Tuning a minibinder against a carboxypeptidase regulatory-like domain

The surface this binder covers is mostly beta strand, with aromatic side chains lying between a charged patch and a stretch of small polar residues. It belongs to a carboxypeptidase regulatory-like domain-containing protein from Bacteroidota, and the sequence here may be just one domain of it. Every structure and binding outcome below is a prediction, with no experimental measurement behind it.

Target sequence: MTDLRSMWWLSMLLCCSWFGCSDDPPVDDDFHASEDYNRSIQVEVKHLYDMSTAADSLLTDVTILLFEDRDNFAFGGYPDAFRITDTTGKASFEFLSGSYYWIRATHPLLGELEDSVSTPANTLSFVFLTYF

Starting binder, 91 residues: DRERHRHRRVEIDAEIPRRDATDALAEIFRRVRLLVRRGHSVRLRVRIVDDDGEEEYEYLIRANGSAVMRDPRGRTMRFDIRNGFQAPLLR

Co-folded model of the target and the binder:
Amino acid sequence: MTDLRSMWWLSMLLCCSWFGCSDDPPVDDDFHASEDYNRSIQVEVKHLYDMSTAADSLLTDVTILLFEDRDNFAFGGYPDAFRITDTTGKASFEFLSGSYYWIRATHPLLGELEDSVSTPANTLSFVFLTYF
Amino acid sequence: DRERHRHRRVEIDAEIPRRDATDALAEIFRRVRLLVRRGHSVRLRVRIVDDDGEEEYEYLIRANGSAVMRDPRGRTMRFDIRNGFQAPLLR
Repeated sequence: MTDLRSMWWLSMLLCCSWFGCSDDPPVDDDFHASEDYNRSIQVEVKHLYDMSTAADSLLTDVTILLFEDRDNFAFGGYPDAFRITDTTGKASFEFLSGSYYWIRATHPLLGELEDSVSTPANTLSFVFLTYF
Repeated sequence: DRERHRHRRVEIDAEIPRRDATDALAEIFRRVRLLVRRGHSVRLRVRIVDDDGEEEYEYLIRANGSAVMRDPRGRTMRFDIRNGFQAPLLR
């Protein structure tokens, strides 16, 4: 607990020394947020089947659902997009318009995982899901 | 037990061809996530290279998951790795 607060302070100092700017969030004026559908997510799914050795394998055939609406996610509404992981354990979503997504992954044998991701404009967001 | 060991900054430098950037970044970010979960902070420098030159991105990632990325023009983006790792859209 205390260490996290100390790191937070140090992190802020490092950011300030770089630019002479304050520790502002993304500079909206300089980073013009595109209104375009230029947001992407790559989801990678692994199965960690041996915790002691950290042995894992890539999971194909995992269904990944994206929900922009929290209520659709929470109460089983229709997803805004879906993909199935490929042979490399990855699913890619492109041309998204939302700034935040709830994620549900479903594997036929291993069950469900849930996560969320922020999706800033002009950005590829990476999500790593692990079944145990 | 782990907190008595060194929680040092780990430095990673990578030079990546642009055509491979998405896959390489995914691999690097996965490794960074594991390091941060062990209590390390990470300084990551990634140079994306093609025939026309190179672009350098620098990430400072704290052990608590807070992160700052600086692009080649010196602009910054803050994020928390619990909300995903962020990179510029590279194709």

The binder's sixth strand pairs with the target's backbone at Leu124 and Phe126, while its first helix lies over the target's Phe126 and Phe128 and reaches Glu44, Lys46 and Lys90. Each trial makes a substitution in the parent, meaning the best design so far.

If A87I were adopted, would it be worth keeping for binding purposes?

Prediction: No, binding declines sharply. The binder's Ala87, in the sixth strand, hydrogen bonds backbone to backbone with the target's Leu124. With isoleucine, the complex cannot be modelled reliably. A bulky, branched side chain may not fit where the strands meet.

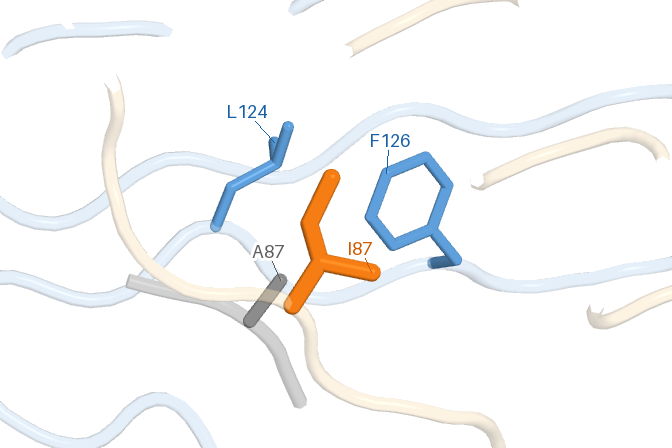
A87I, laid onto the parent's pose near the target's Leu124 and Phe126, with the old side chain gray, the new one orange and target residues blue. These views use one predicted model apiece and draw its polar contacts as dashes; the text follows the consensus of the predictions, so the two can differ.

How does the F29Y variant bind the target compared with the parent?

Prediction: Much more weakly. The binder's Phe29, on the first helix, rests against the target's Phe126 and Phe128, whereas the tyrosine variant has no dependable placement. Tyrosine adds only a hydroxyl, which may be costly to bury among nonpolar rings.

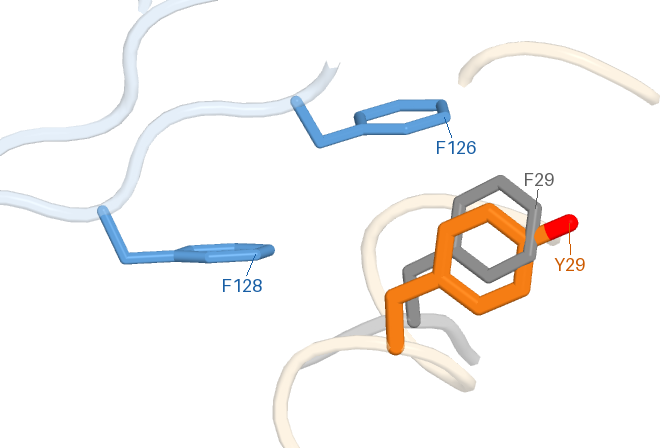
F29Y beside the target's Phe126 and Phe128.

Does F29M weaken or strengthen the binder's grip on the target?

Prediction: It weakens it. The contacts of the binder's Phe29 with the target's Phe126 and Phe128 again give way to an uncertain pose. Methionine is nonpolar, but its flexible chain is probably a poor stand-in for a flat ring.

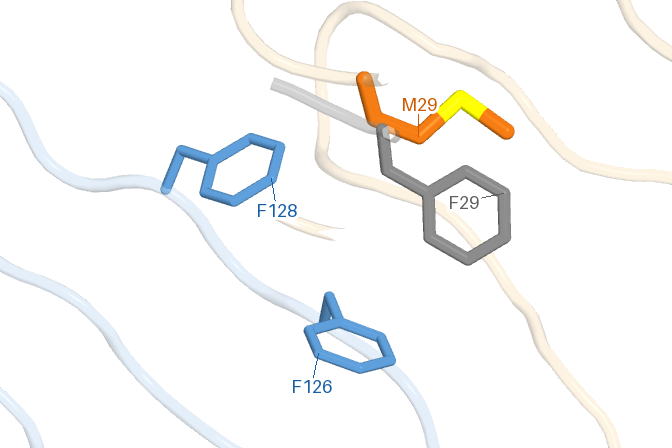
F29M beside the target's Phe126 and Phe128.

Relative to the parent, is the R78P variant a tighter or a looser binder?

Prediction: Far looser. The binder's Arg78, in the fifth strand, has no lasting contact with the target, yet proline leaves the docking unresolved. Proline lacks a backbone NH and suits strands poorly, so the damage may be to the binder's own sheet.

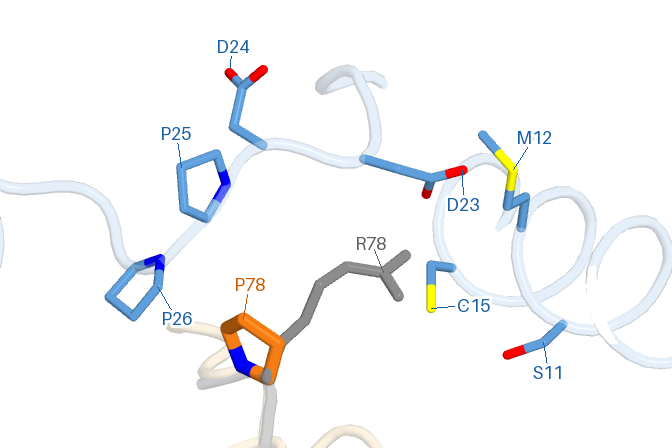
R78P, laid onto the parent's pose, with target residues including Met12, Cys15, Asp24 and Pro25.

Is the P88K variant likely to gain or lose affinity for the target?

Prediction: Likely to lose a great deal. The binder's Pro88, in the sixth strand, only grazes the target's Asn122 and Leu124, and the lysine variant finds no convincing pose. Such light contacts do not explain the loss, though proline's rigidity may help position its neighbours.

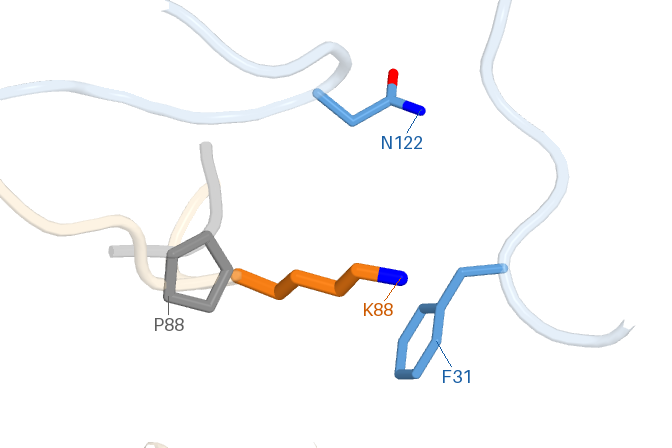
P88K, laid onto the parent's pose near the target's Phe31 and Asn122.

Would A26S be worth keeping for the sake of binding?

Prediction: Yes, binding improves greatly, and this variant becomes the parent. At position 26 of the binder's first helix, serine touches the target's Phe126 just as alanine does. The pose shifts: the binder's Met77 replaces its Gln86 against the target's Thr123, and the binder's Arg33 loses a hydrogen bond to the backbone of the target's Phe128. These exchanges do not readily explain so large a gain, although a small hydroxyl may suit a spot near the target's polar Gln42 and Glu44.

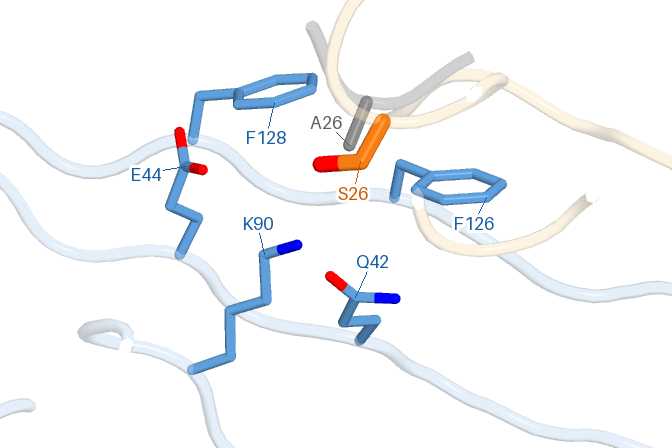
A26S with the target's Gln42, Glu44, Lys90, Phe126 and Phe128.

How does the R30Y variant bind compared with the parent, which now carries Ser26?

Prediction: More tightly, so R30Y joins A26S in the parent. The binder's Arg30, on the first helix, touches the target's Phe128 but puts a positive charge near the target's Lys46. Tyrosine lies against both and hydrogen bonds to the target's Asp56. In the adjusted pose, the binder's Ser26 gains a hydrogen bond to the target's Glu44, and the Arg33 and Gln86 contacts lost in the previous trial return, displacing Met77. Trading charge repulsion for ring packing plausibly accounts for the improvement.

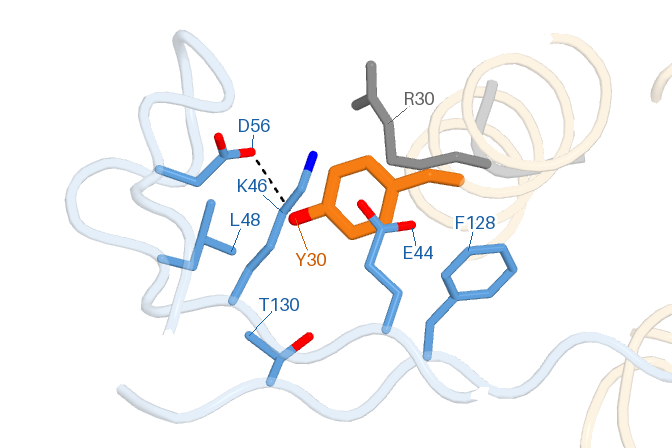
R30Y with the target's Glu44, Lys46, Asp56 and Phe128.

Does D23S weaken or strengthen the hold on the target?

Prediction: It weakens it greatly. The binder's Asp23, on the first helix, forms a salt bridge with the target's Lys90, while the shorter, neutral serine makes no steady contact. The binder moves, and its Ser26 and Tyr30 lose their hydrogen bonds to the target's Glu44 and Asp56, respectively. The salt bridge appears to hold the helix in position.

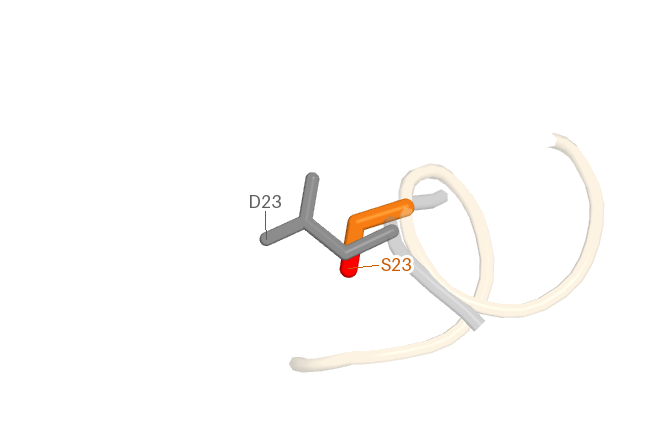
D23S, with the parent laid onto the new pose and no target residue close enough to draw.

Is the Q86L variant a tighter or a looser binder than the parent?

Prediction: Much looser. The binder's Gln86, in the sixth strand, hydrogen bonds to the target's Ser125 and the backbone of Ser118, and touches Pro120 and Thr123. Leucine yields no trustworthy complex, perhaps because its side chain offers these polar partners no hydrogen bonds.

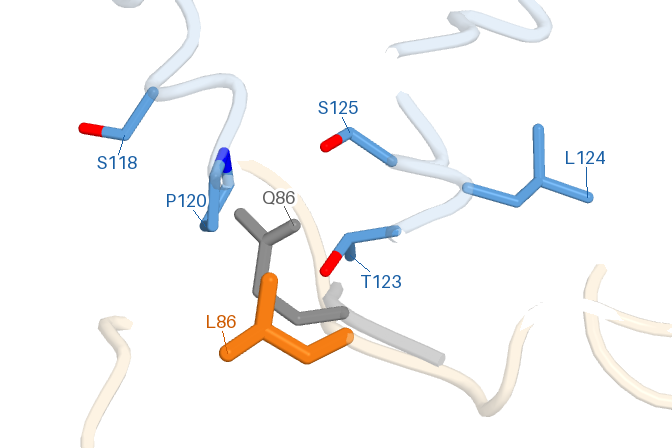
Q86L, laid onto the parent's pose near the target's Ser118, Pro120, Thr123 and Ser125.

Should the I48P variant be expected to gain or lose affinity?

Prediction: To lose it, by a wide margin. Neither isoleucine nor proline at this position in the binder's second strand makes steady contact with the target. Even so, the pose changes. The binder's Tyr30 and Arg33 lose interactions with the target's Phe128, and the binder's Asn83 loses its backbone pairing with the target's Ser118. New contacts from the binder's Met77 and Phe85 do not compensate. Proline probably distorts the fold that supports the interface.

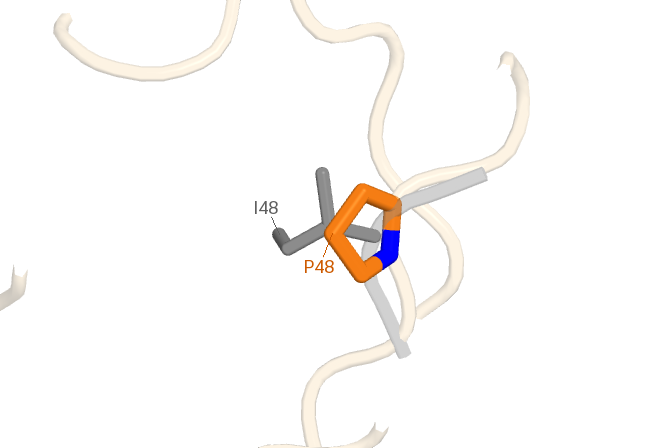
I48P, with no target residue close enough to draw.

If Y30K were adopted, would binding benefit?

Prediction: No, binding declines. Lysine at the binder's position 30 stays against the target's Phe128 and forms a salt bridge with Glu44, but gives up tyrosine's contacts with Lys46 and Asp56. As the pose shifts, the binder's Ser26 loses its hydrogen bonds to the target's Gln42 and Glu44, and the binder's Glu27 comes close to the similarly charged Glu44. The new salt bridge seems to cost more than it returns.

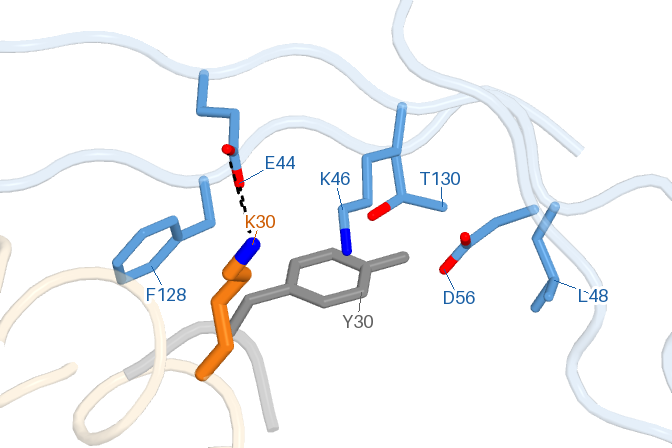
Y30K with the target's Glu44, Lys46, Asp56 and Phe128.

How does the F85Y variant bind compared with the parent?

Prediction: Far more weakly. The binder's Phe85, in the sixth strand, pairs with the backbone of the target's Phe126 and sets its ring against Phe128. No reliable arrangement emerges with tyrosine, whose hydroxyl may be too polar or take too much room here.

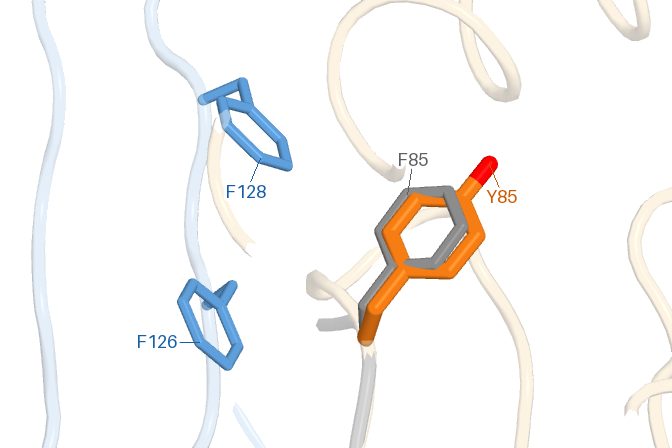
F85Y, laid onto the parent's pose near the target's Phe126 and Phe128.

With Ser26 and Tyr30 now in the parent, does F29Y weaken or strengthen the grip?

Prediction: It weakens it greatly. This time the binder's Tyr29 does settle against the target's Phe126 and Phe128, as phenylalanine does, but in a shifted pose. The binder's Arg33 loses its hydrogen bond to the target's backbone, and its Met77 replaces Gln86 against the target's Thr123. The same exchanges accompany the gain with A26S, so a poorly accommodated hydroxyl is the likelier cause.

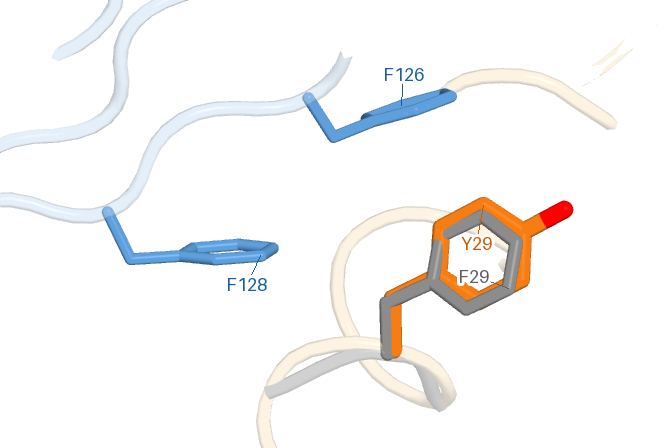
F29Y beside the target's Phe126 and Phe128, with the parent laid onto the new pose.

Relative to the parent, does the L89Y variant bind more tightly or more loosely?

Prediction: Much more loosely. The binder's Leu89, in the loop after the sixth strand, nestles among the target's Asn38, Asn122, Thr123 and Leu124, and pairs with the backbone of Asn122. Tyrosine leaves the binding mode in doubt, possibly because its long, rigid ring overfills this niche.

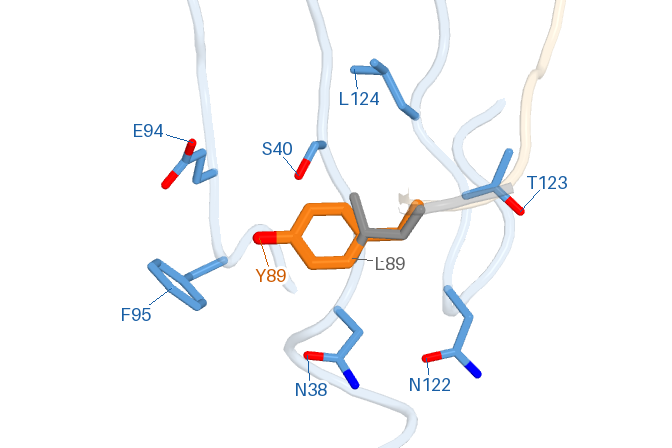
L89Y with target residues including Asn38, Asn122, Thr123 and Leu124.

Is the F85L variant likely to gain or lose affinity?

Prediction: Likely to lose a lot. Leucine at the binder's position 85 keeps both the backbone pairing with the target's Phe126 and the contact with Phe128. The shifted pose even adds interactions from the binder's Met77 and Asn83, so the contacts do not explain the drop. Together with F85Y, the result suggests a need for an unsubstituted aromatic ring.

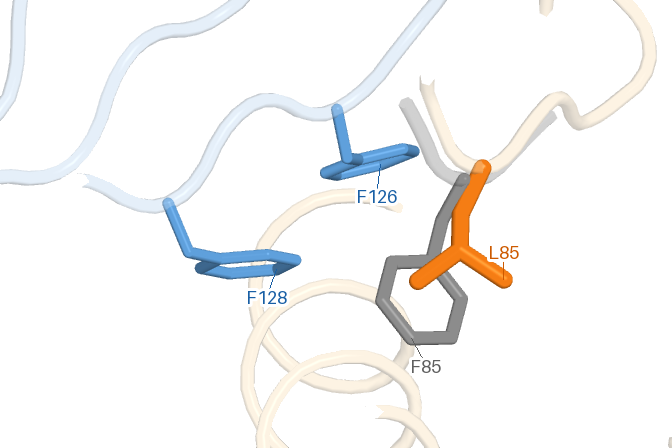
F85L beside the target's Phe126 and Phe128.

Would Q86H be worth keeping for binding purposes?

Prediction: Yes, binding improves, and the substitution is carried forward. Like glutamine, histidine at the binder's position 86 hydrogen bonds to the target's Ser118 and Ser125 and touches Pro120. It now also lies against Ser118, though it leaves Thr123. With the change in pose, the binder's Asn83 gains a hydrogen bond to the target's Ser118, while its Arg33 loses the one to the target's backbone. Histidine may help by presenting, on a more rigid frame, the polar groups that leucine lacks.

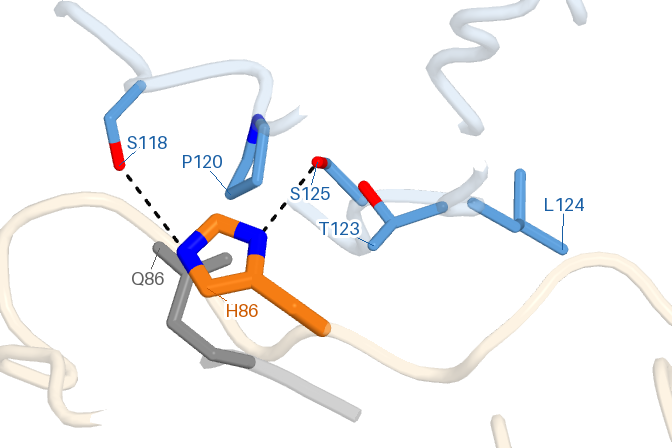
Q86H with the target's Ser118, Pro120, Thr123 and Ser125.

How does the A87D variant bind compared with the parent, which now includes His86?

Prediction: Much more weakly. The binder's Ala87 pairs with the backbone of the target's Leu124, and the aspartate variant cannot be placed with any certainty. Burying a charge may be costly, but since nonpolar isoleucine also fares badly, limited space is the simpler inference.

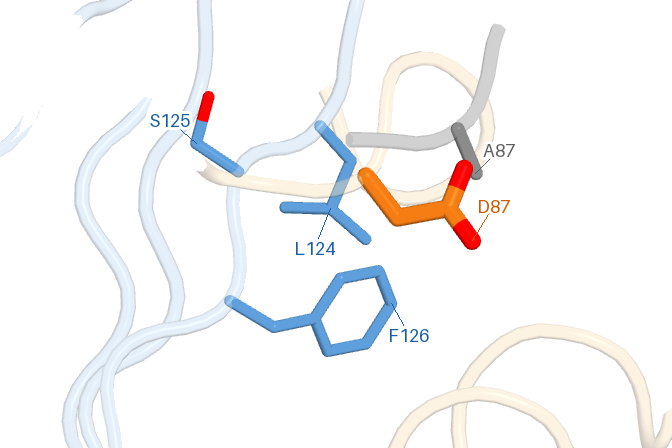
A87D, laid onto the parent's pose near the target's Leu124, Ser125 and Phe126.

Does F29L weaken or strengthen the binder's grip?

Prediction: It weakens it. The binder's Leu29 still touches the target's Phe126 and Phe128, in an altered pose, but probably fits them less well than phenylalanine. Like methionine, it does less harm than tyrosine, suggesting that this site disfavors a hydroxyl more than the loss of a ring.

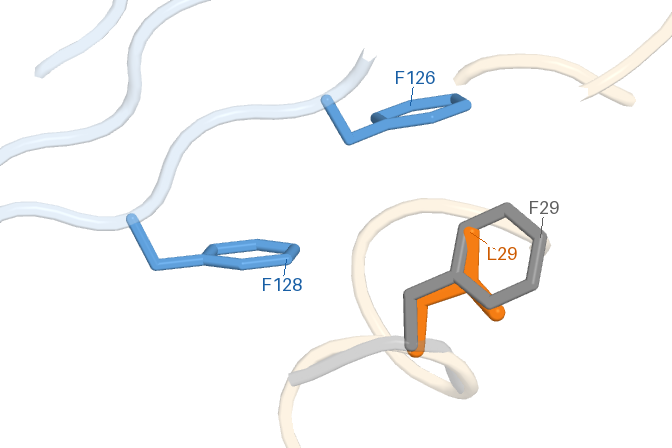
F29L beside the target's Phe126 and Phe128, with the parent laid onto the new pose.

The best design overall is A26S+R30Y+Q86H. It is predicted to bind far better than the starting design, and its interface is modelled with confidence.

Final binder: DRERHRHRRVEIDAEIPRRDATDALSEIFYRVRLLVRRGHSVRLRVRIVDDDGEEEYEYLIRANGSAVMRDPRGRTMRFDIRNGFHAPLLR

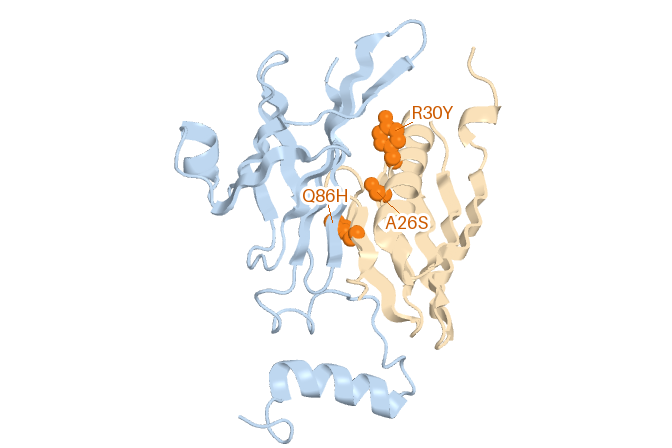
The whole final complex, with the target pale blue, the binder pale orange and the side chains that differ from the start as orange spheres.

What does this target want from a binder? The predictions favor a strand that pairs with its Leu124 and Phe126, and phenylalanines at binder positions 29 and 85 to meet its exposed aromatic rings. Along that strand they favor hydrogen-bonding histidine at 86 for the target's Ser118 and Ser125, small alanine at 87 and proline at 88, followed by leucine at 89 to fill the niche by the target's Asn122.

On the binder's helix, the predictions favor aspartate at 23 for the target's Lys90, serine at 26 to hydrogen bond with the target's Gln42 and Glu44, and tyrosine at 30 to lie against the target's Lys46 and Phe128. They count against tyrosine or aliphatic replacements for either phenylalanine, a positive charge at 30, a nonpolar side chain at 86, and larger ones at 87 or 89. They also argue against introducing proline into the binder's strands at 48 or 78, even though neither position makes steady contact with the target.